The surface this binder covers is mostly the open face of a beta sheet, where exposed phenylalanines and an isoleucine lie among charged side chains and histidines. It belongs to the ribosome-associated translation inhibitor RaiA from Bacteroidota, and the design is a 92-residue minibinder that meets it with strands of its own. Every structure and binding outcome described here is computed, not measured.

Target sequence: MNVNVHSIHFDADVKLVSFIKEKLAKLDQFHDSILSGEVFLRLEHDGENRENKVVEIRLAVPGNDLFAKRQGKSFEEAAITTVEALRSQVARAKESPRKVS

Starting binder: MKVQVHEEEVKELLKEKKVKELVLEALKELLEKAKEKGIELNSAYISGFKGKEIYVYAFPAKPPNRPYLFFATLKKEGKNWILSEVEVHKAQ

The predicted pose of the binder on its target:
């Protein structure tokens, strides 16, 4: 699976980018139908909310794309929860490969 | 172009005529920027933040080599929505 990591209006640490790619590679290991992943990293400015790291991930799979978005105190934490949300979606998509859009 | 929205809050915002018009304007501008690079965009994802911002991400049809992010931002300023940014960034 090809993975593109996009940091919106900041430069992501190389270790963070590698961490995210590793997590998605593990997901690919269990699901051979994933074509690519697009990761969007944002910092949300919400006053005193220190849980302002947002990870959004789009997975291209046969049929329809899958999306998840999670927010956390760190990008690593948000990435873990986002990938777990996608793992559940990929599992359901494989069981029911087509739903009327 | 296929447009996906997963957040109910964003679905409600898109019911507003002004918001729809700005999203369509954003997509048109992103398509123009992609055409300048020889890239065909075929899908989009719309996300939001606290009912104050809407993000539009657009993607090319063929997945393996997507070195660019095409995105736009709508912001709510007071009671009015504006198209704040239309940008193309290179992926890491």
């Amino acid at each position: 699976m090809n993975v593109n990591v996009h940091s919106i209006h900041f430069d992501a640490d190389v270790k963070l980018v590698s961490f995210i790619k590793e997590k998605l590679a593990k997901l690919d290991q269990f699901h051979d139908s994933i074509l690519s992943g697009e990761v969007f990293l944002r910092l949300e400015h919400d006053g005193e909310n220190r849980e302002n790291k947002v990870v959004e991930i789009r997975l291209a799979v046969p049929g329809n794309d899958l999306f998840a978005k999670r927010q956390g105190k760190s990008f690593e934490e948000a990435a873990i929860t986002t990938v777990e949300a996608l793992r559940s979606q990929v599992a359901r998509a494989k069981e029911s490969p087509r739903k009327v859009s | 172009m296929k447009v996906q929205v997963h957040e109910e809050e964003v679905k409600e915002l898109l019911k507003e005529k002004k918001v729809k018009e700005l999203v369509l304007e954003a997509l048109k501008e992103l398509l123009e920027k992609a055409k300048e690079k020889g890239i065909e965009l075929n899908s989009a994802y719309i996300s939001g933040f606290k009912g104050k911002e809407i993000y539009v991400y657009a993607f090319p049809a063929k997945p393996p080599n997507r070195p660019y992010l095409f995105f736009a931002t709508l912001k709510k300023e007071g009671k009015n929505w504006i198209l704040s940014e239309v940008e193309v960034h290179k992926a890491q």

Each mutant makes one or more swaps in the running best, which at first is the starting binder.

Problem: What does S47T+F49W do to the interface?

Solution: The predicted effect is neutral, and neither swap is kept. On the binder's second strand, T47 retains the hydrogen bond to target E56 and adds packing there, but loses serine's bond to target K69. The bulkier W49 stays against target E44 while trading D46 for V54 and Q71, so gains and losses may cancel.

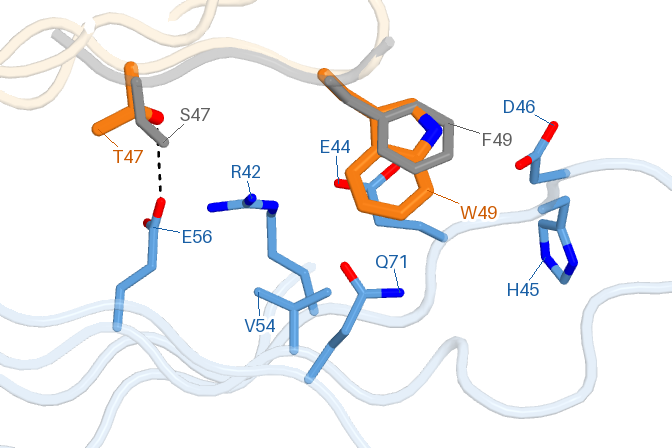
S47T and F49W near target E44, D46, V54, E56 and Q71, with old side chains gray, new ones orange and target residues blue. Here and below, any dashes link polar atoms that lie close in one sampled model; the discussion ignores those that don't recur across predictions.

Problem: How does K50N+A91T fare?

Solution: The modelled interface is about as good as before, so the running best stands. Binder loop position 50 gives up its salt bridge and packing with target D46. Binder T91 settles against target H6, which alanine only grazes, while binder Q92 loses its hydrogen bond to target S7.

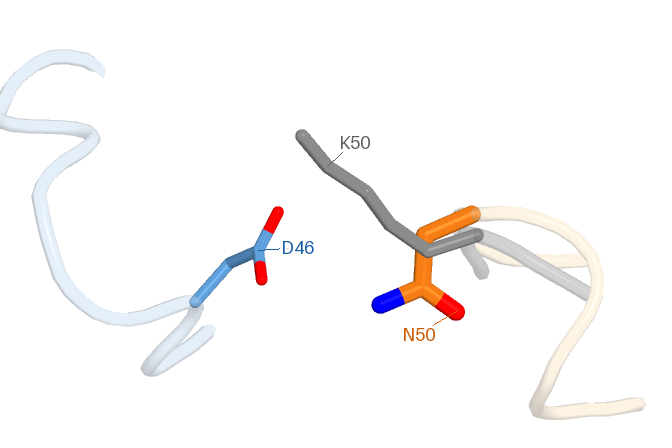
K50N beside target D46.

Problem: What happens with K50N alone?

Solution: Predicted binding is again essentially unchanged, and the swap is dropped. Asparagine replaces lysine's salt bridge and packing with a hydrogen bond to target D46, suggesting that a positive charge is dispensable here.

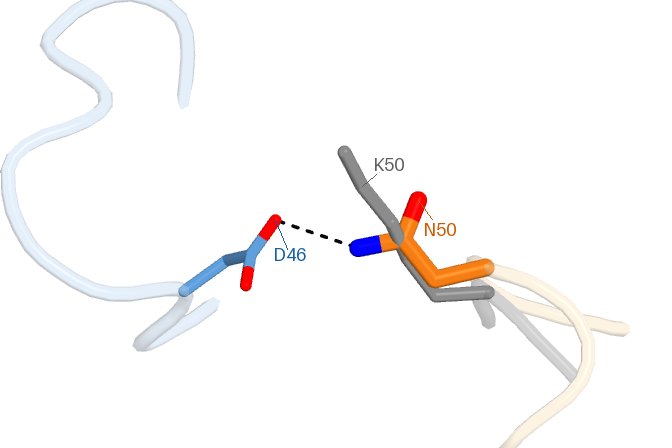
The single swap K50N with target D46.

Problem: What follows from S47P+Y55F+A91L?

Solution: This mutant is expected to be a far weaker binder, and it cannot be placed reliably on the target. It removes the hydroxyls through which binder S47 bonds to target E56 and K69, and binder Y55 to target E44. Proline may also distort the second strand, but its effect cannot be separated from those of F55 and the loop's L91.

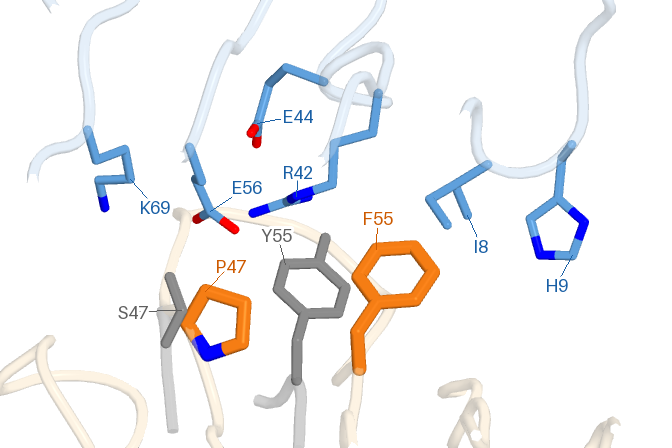
S47P and Y55F with target R42, E44, E56 and K69.

Problem: How does Y55Q+P63Y+L69K compare with the running best?

Solution: The modelled interface deteriorates. Binder Y55 rests on target R42 and bonds to E44, whereas glutamine hardly reaches the target. On the binder's fourth strand, L69 covers target H6, I8 and F40, and lysine keeps only H6. The new loop tyrosine packs and hydrogen-bonds with target S36, apparently too little to offset the lost packing.

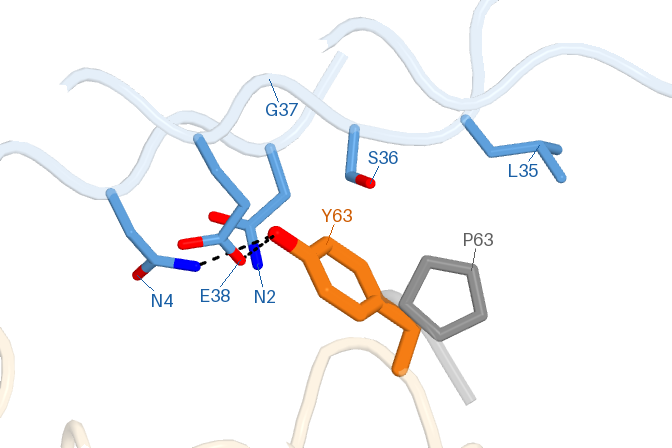
P63Y near target L35, S36 and E38.

Problem: What is the effect of Q4N+Y57P?

Solution: The predicted effect is negative. Binder Y57, on the third strand, lies against target F40 and hydrogen-bonds to R42 and E56; proline keeps only the F40 contact and generally suits strands poorly. That seems the likelier cause, since binder position 4 loses just a glancing contact with target D65 and F67.

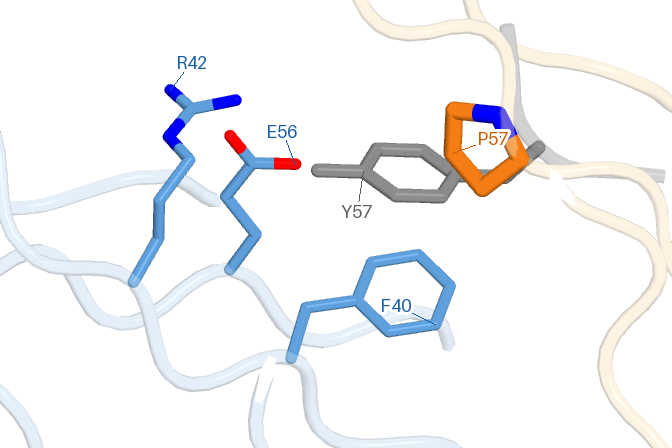
Y57P facing target F40, R42 and E56.

Problem: Where does S47Q+Y57R leave the design?

Solution: The modelled interface deteriorates sharply. Binder R57 forms a salt bridge with target E56 but also sits near target R42, which probably repels it. Binder Q47 leans on target F67 in place of serine's bonds to E56 and K69, and the binder's H6 and Y45 both lose their packing against F67.

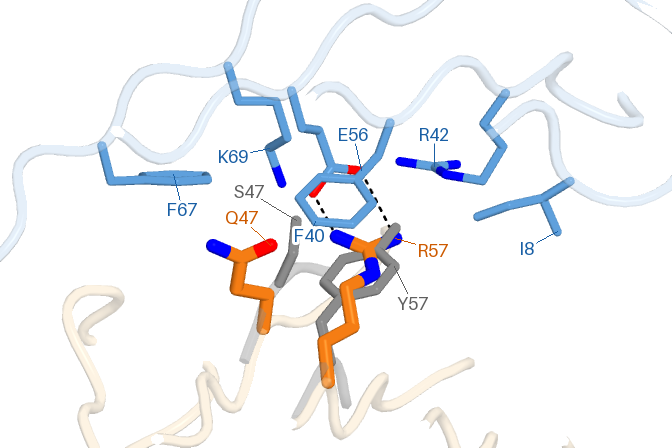
S47Q and Y57R among target F40, R42, E56, F67 and K69.

Problem: What comes of Q4K+Y57E+A91V?

Solution: A much weaker binder is expected, with no trustworthy pose from which to read contacts. Glutamate at binder position 57 removes the ring that covers target F40 and could bring a negative charge close to target E56. This is a plausible cause, though the other swaps may contribute.

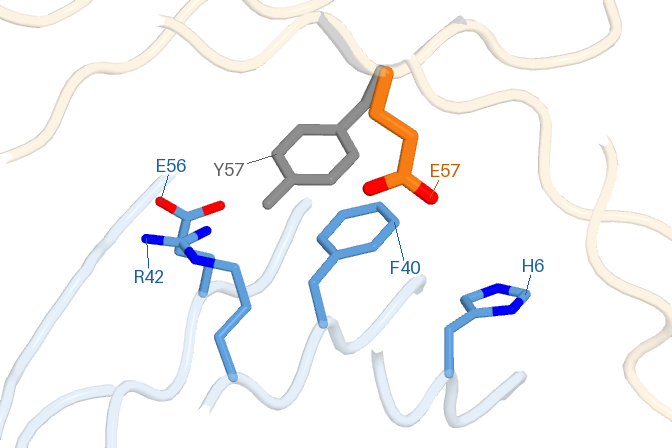
Y57E overlaid on the running best's pose, with target F40, R42 and E56.

Problem: How does the design respond to A91P?

Solution: The predicted effect is negligible, and alanine stays. In this binder loop, alanine only skims target N4, V5 and H6, and proline skims the latter two, so little appears to be at stake.

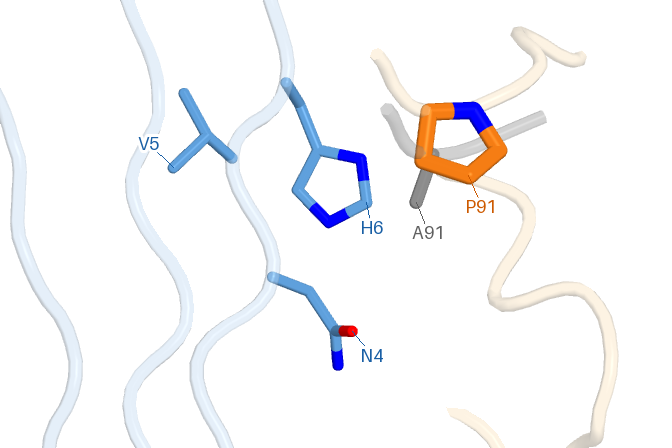
A91P alongside target N4, V5 and H6.

Problem: What does F49Y do?

Solution: The modelled interface improves, and this mutant becomes the running best. The ring still lies against target E44 and D46, and its added hydroxyl hydrogen-bonds to D46. Tyrosine seems to suit this acidic patch by offering a well-placed donor without sacrificing packing, even though binder Q92 loses its bond to target S7.

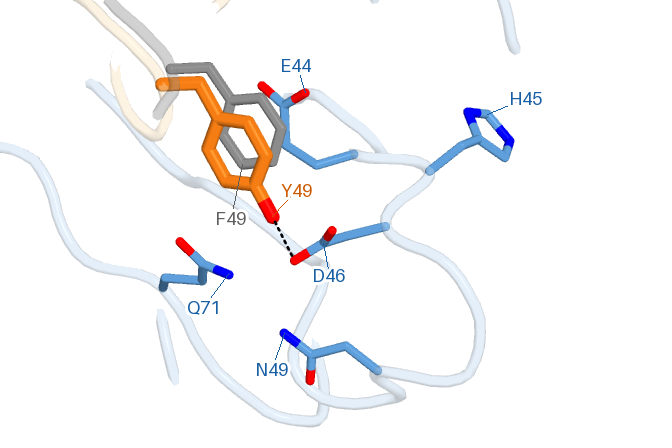
F49Y near target E44, H45 and D46.

Problem: How does Y55D+F59Q+L69N turn out?

Solution: The predicted effect is strongly negative. Each new residue finds a polar partner: binder D55 forms a salt bridge with target R42, Q59 bonds to target R58, and N69 bonds to target H6. However, positions 59 and 69 both let go of target F40, and the binder shifts. These polar links apparently cannot replace the aromatic and aliphatic cover.

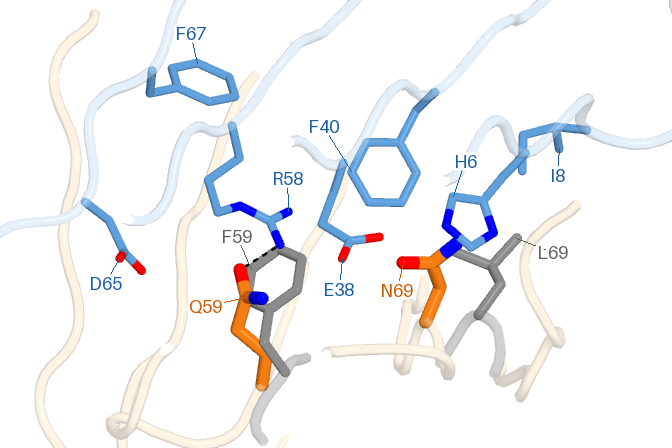
F59Q and L69N with target H6, I8, F40 and R58.

Problem: What is the result of Y57Q?

Solution: The mutant is expected to be a weaker binder. Glutamine still touches target F40 but loses tyrosine's packing against I8 and E56 and its hydrogen bonds to R42 and E56, and the binder moves on the target. This lone swap shows that Y57 matters in the model, probably because its rigid ring covers nonpolar surface while holding a hydroxyl between opposite charges.

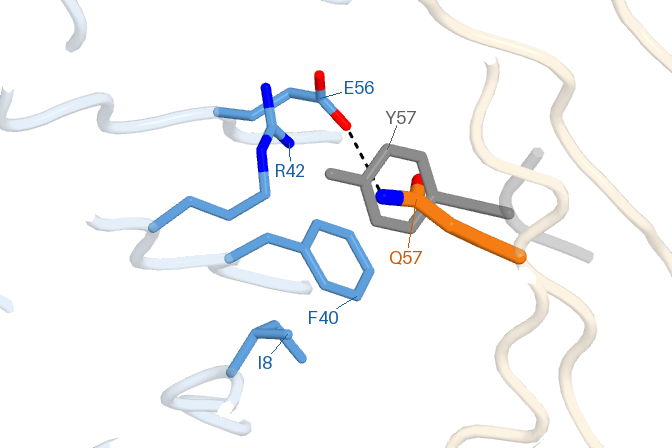
Y57Q opposite target I8, F40, R42 and E56.

Problem: What changes with Q4Y+H6S?

Solution: A stronger binder is expected, and both swaps are carried forward. On the binder's first strand, Y4 keeps glutamine's contact with target F67, adds packing against D65, and hydrogen-bonds to N64 and the D65 backbone. Binder position 6 leaves F67 and, as serine, merely brushes target K69. The contacts point to tyrosine, but neither swap is tested alone.

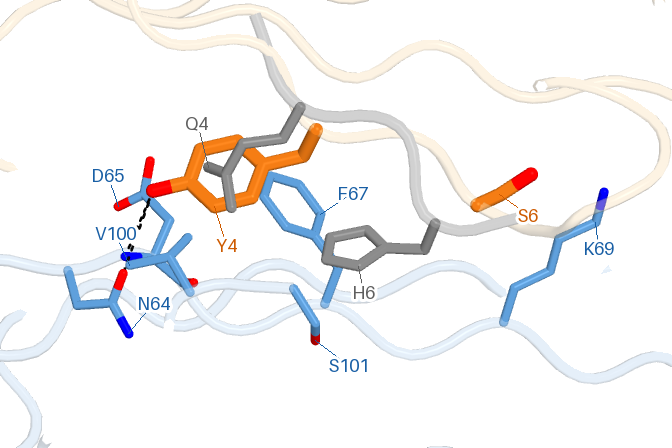
Q4Y and H6S near target N64, D65, F67 and K69.

Problem: How does S43R+Y45N perform?

Solution: The modelled interface deteriorates. On the binder's second strand, R43 turns a hydrogen bond with target D65 into a salt bridge but approaches the like-charged target R58. Binder N45 still bonds to target E56 and touches F67, yet lacks tyrosine's packing against E56. Repulsion, reduced packing or both could be responsible.

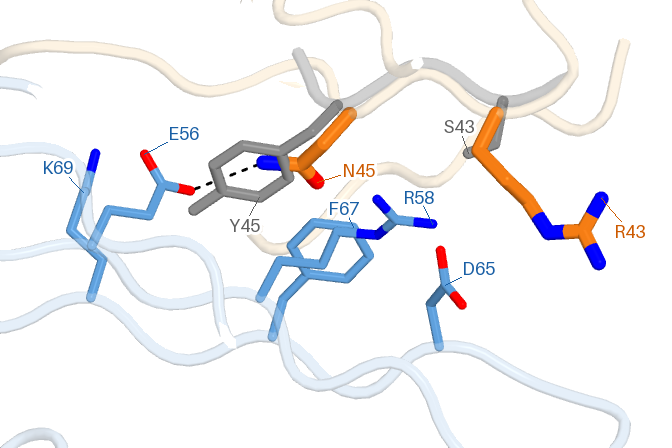
S43R and Y45N with target E56, R58, D65 and F67.

Problem: What does A61P+P64K+P67G bring about?

Solution: The predicted effect is positive, so all three swaps join the running best. None of these binder loop positions has a steady target contact beforehand. Now the K64 backbone hydrogen-bonds to target N4, G67 lightly touches target N4 and H6, and P61 stays clear. Elsewhere, binder Y57 regains target I8 and binder Q92 bonds to the backbone of target A12. Rearranging the prolines may reshape the loop, though no single swap can take credit.

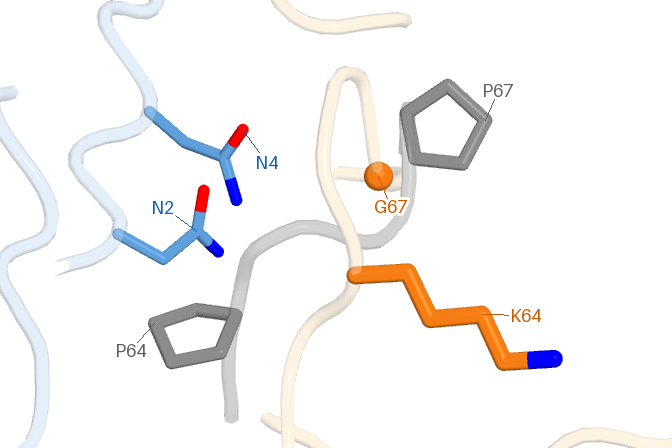
P64K and P67G near target N2 and N4, with the earlier binder overlaid on the mutant's pose.

Problem: What is the outcome of A91S?

Solution: This mutant is expected to bind more weakly. Binder A91 now rests against target N4, whereas serine lies against target H6, and binder E87 loses its packing with target H9. These small changes do not clearly explain the result.

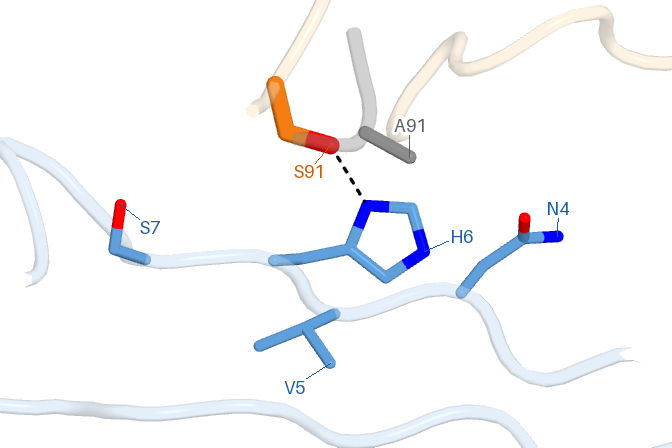
A91S beside target N4, V5, H6 and S7.

Problem: How does S43A+P60K affect the interface?

Solution: Its predicted effect is negative. Binder position 43 loses a faint contact with target R58, while loop position 60 goes from grazing R58 to a backbone hydrogen bond with it. Binder Y4 also gains a bond to target D65, so the contacts do not account for the decline.

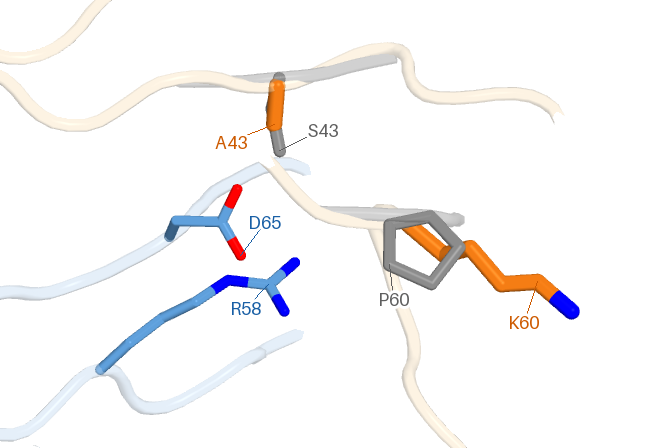
S43A and P60K with target R58 and D65.

Problem: What about P60K+N65G?

Solution: The modelled interface deteriorates. Faint contacts nevertheless become backbone hydrogen bonds, from binder K60 to target R58 and from binder G65 to target N2 and N4. Both mutants containing P60K lose ground, so proline may usefully stiffen this loop, although that swap is never isolated.

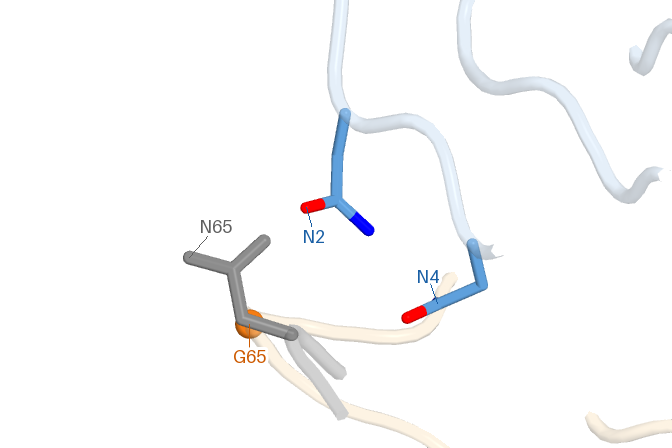
N65G next to target N2 and N4.

Problem: How does P63K+A91S compare?

Solution: The predicted effect is about neutral, and the running best stays. Binder position 63 loses its backbone bond to target N2 and its packing against E38, while S91 again favors target H6 over N4 and binder Q92 releases target A12. Binder K62 gains packing with target L35 and bonds to the backbones of target V61 and G63, which may compensate.

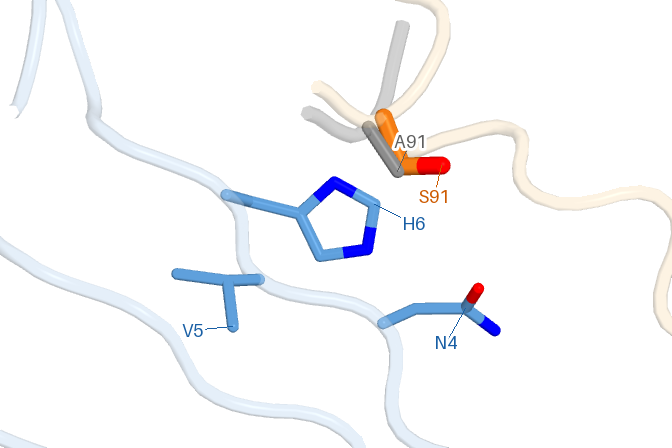
A91S with target N4, V5 and H6.

The best design overall carries Q4Y+H6S+F49Y+A61P+P64K+P67G. Its interface is modelled with confidence, and it is expected to be a far stronger binder than the starting design.

Final sequence: MKVYVSEEEVKELLKEKKVKELVLEALKELLEKAKEKGIELNSAYISGYKGKEIYVYAFPPKPKNRGYLFFATLKKEGKNWILSEVEVHKAQ

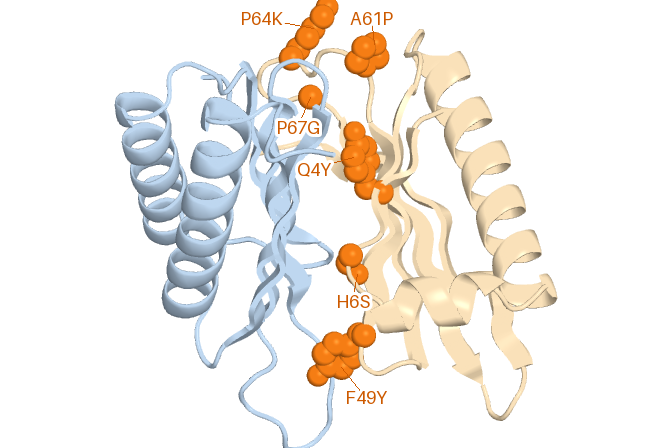
The whole final complex, with the target pale blue, the binder pale orange and side chains that differ from the start as orange spheres.

The predictions favor a binder that covers the target's I8, F40 and F67 with large aromatic or aliphatic side chains, supplied here by Y45, Y57, F59, L69 and F71. Where packing surface meets polar groups, they favor tyrosine. The clearest cases are binder Y57, between target R42 and E56, and binder Y49, beside target D46; support for Y4, Y45 and Y55 comes from combined swaps. Binder position 47 appears to suit a small hydroxyl side chain that reaches target E56, while position 50 accepts lysine or asparagine.

At the rim, the predictions favor a binder loop whose backbone bonds to target N2 and N4, with P60 retained and P61, K64 and G67 taken together, and they support keeping A91. They argue against prolines in the contacting strands, polar replacements for the hydrophobic cover, and charged residues that gain a salt bridge only by approaching a like charge.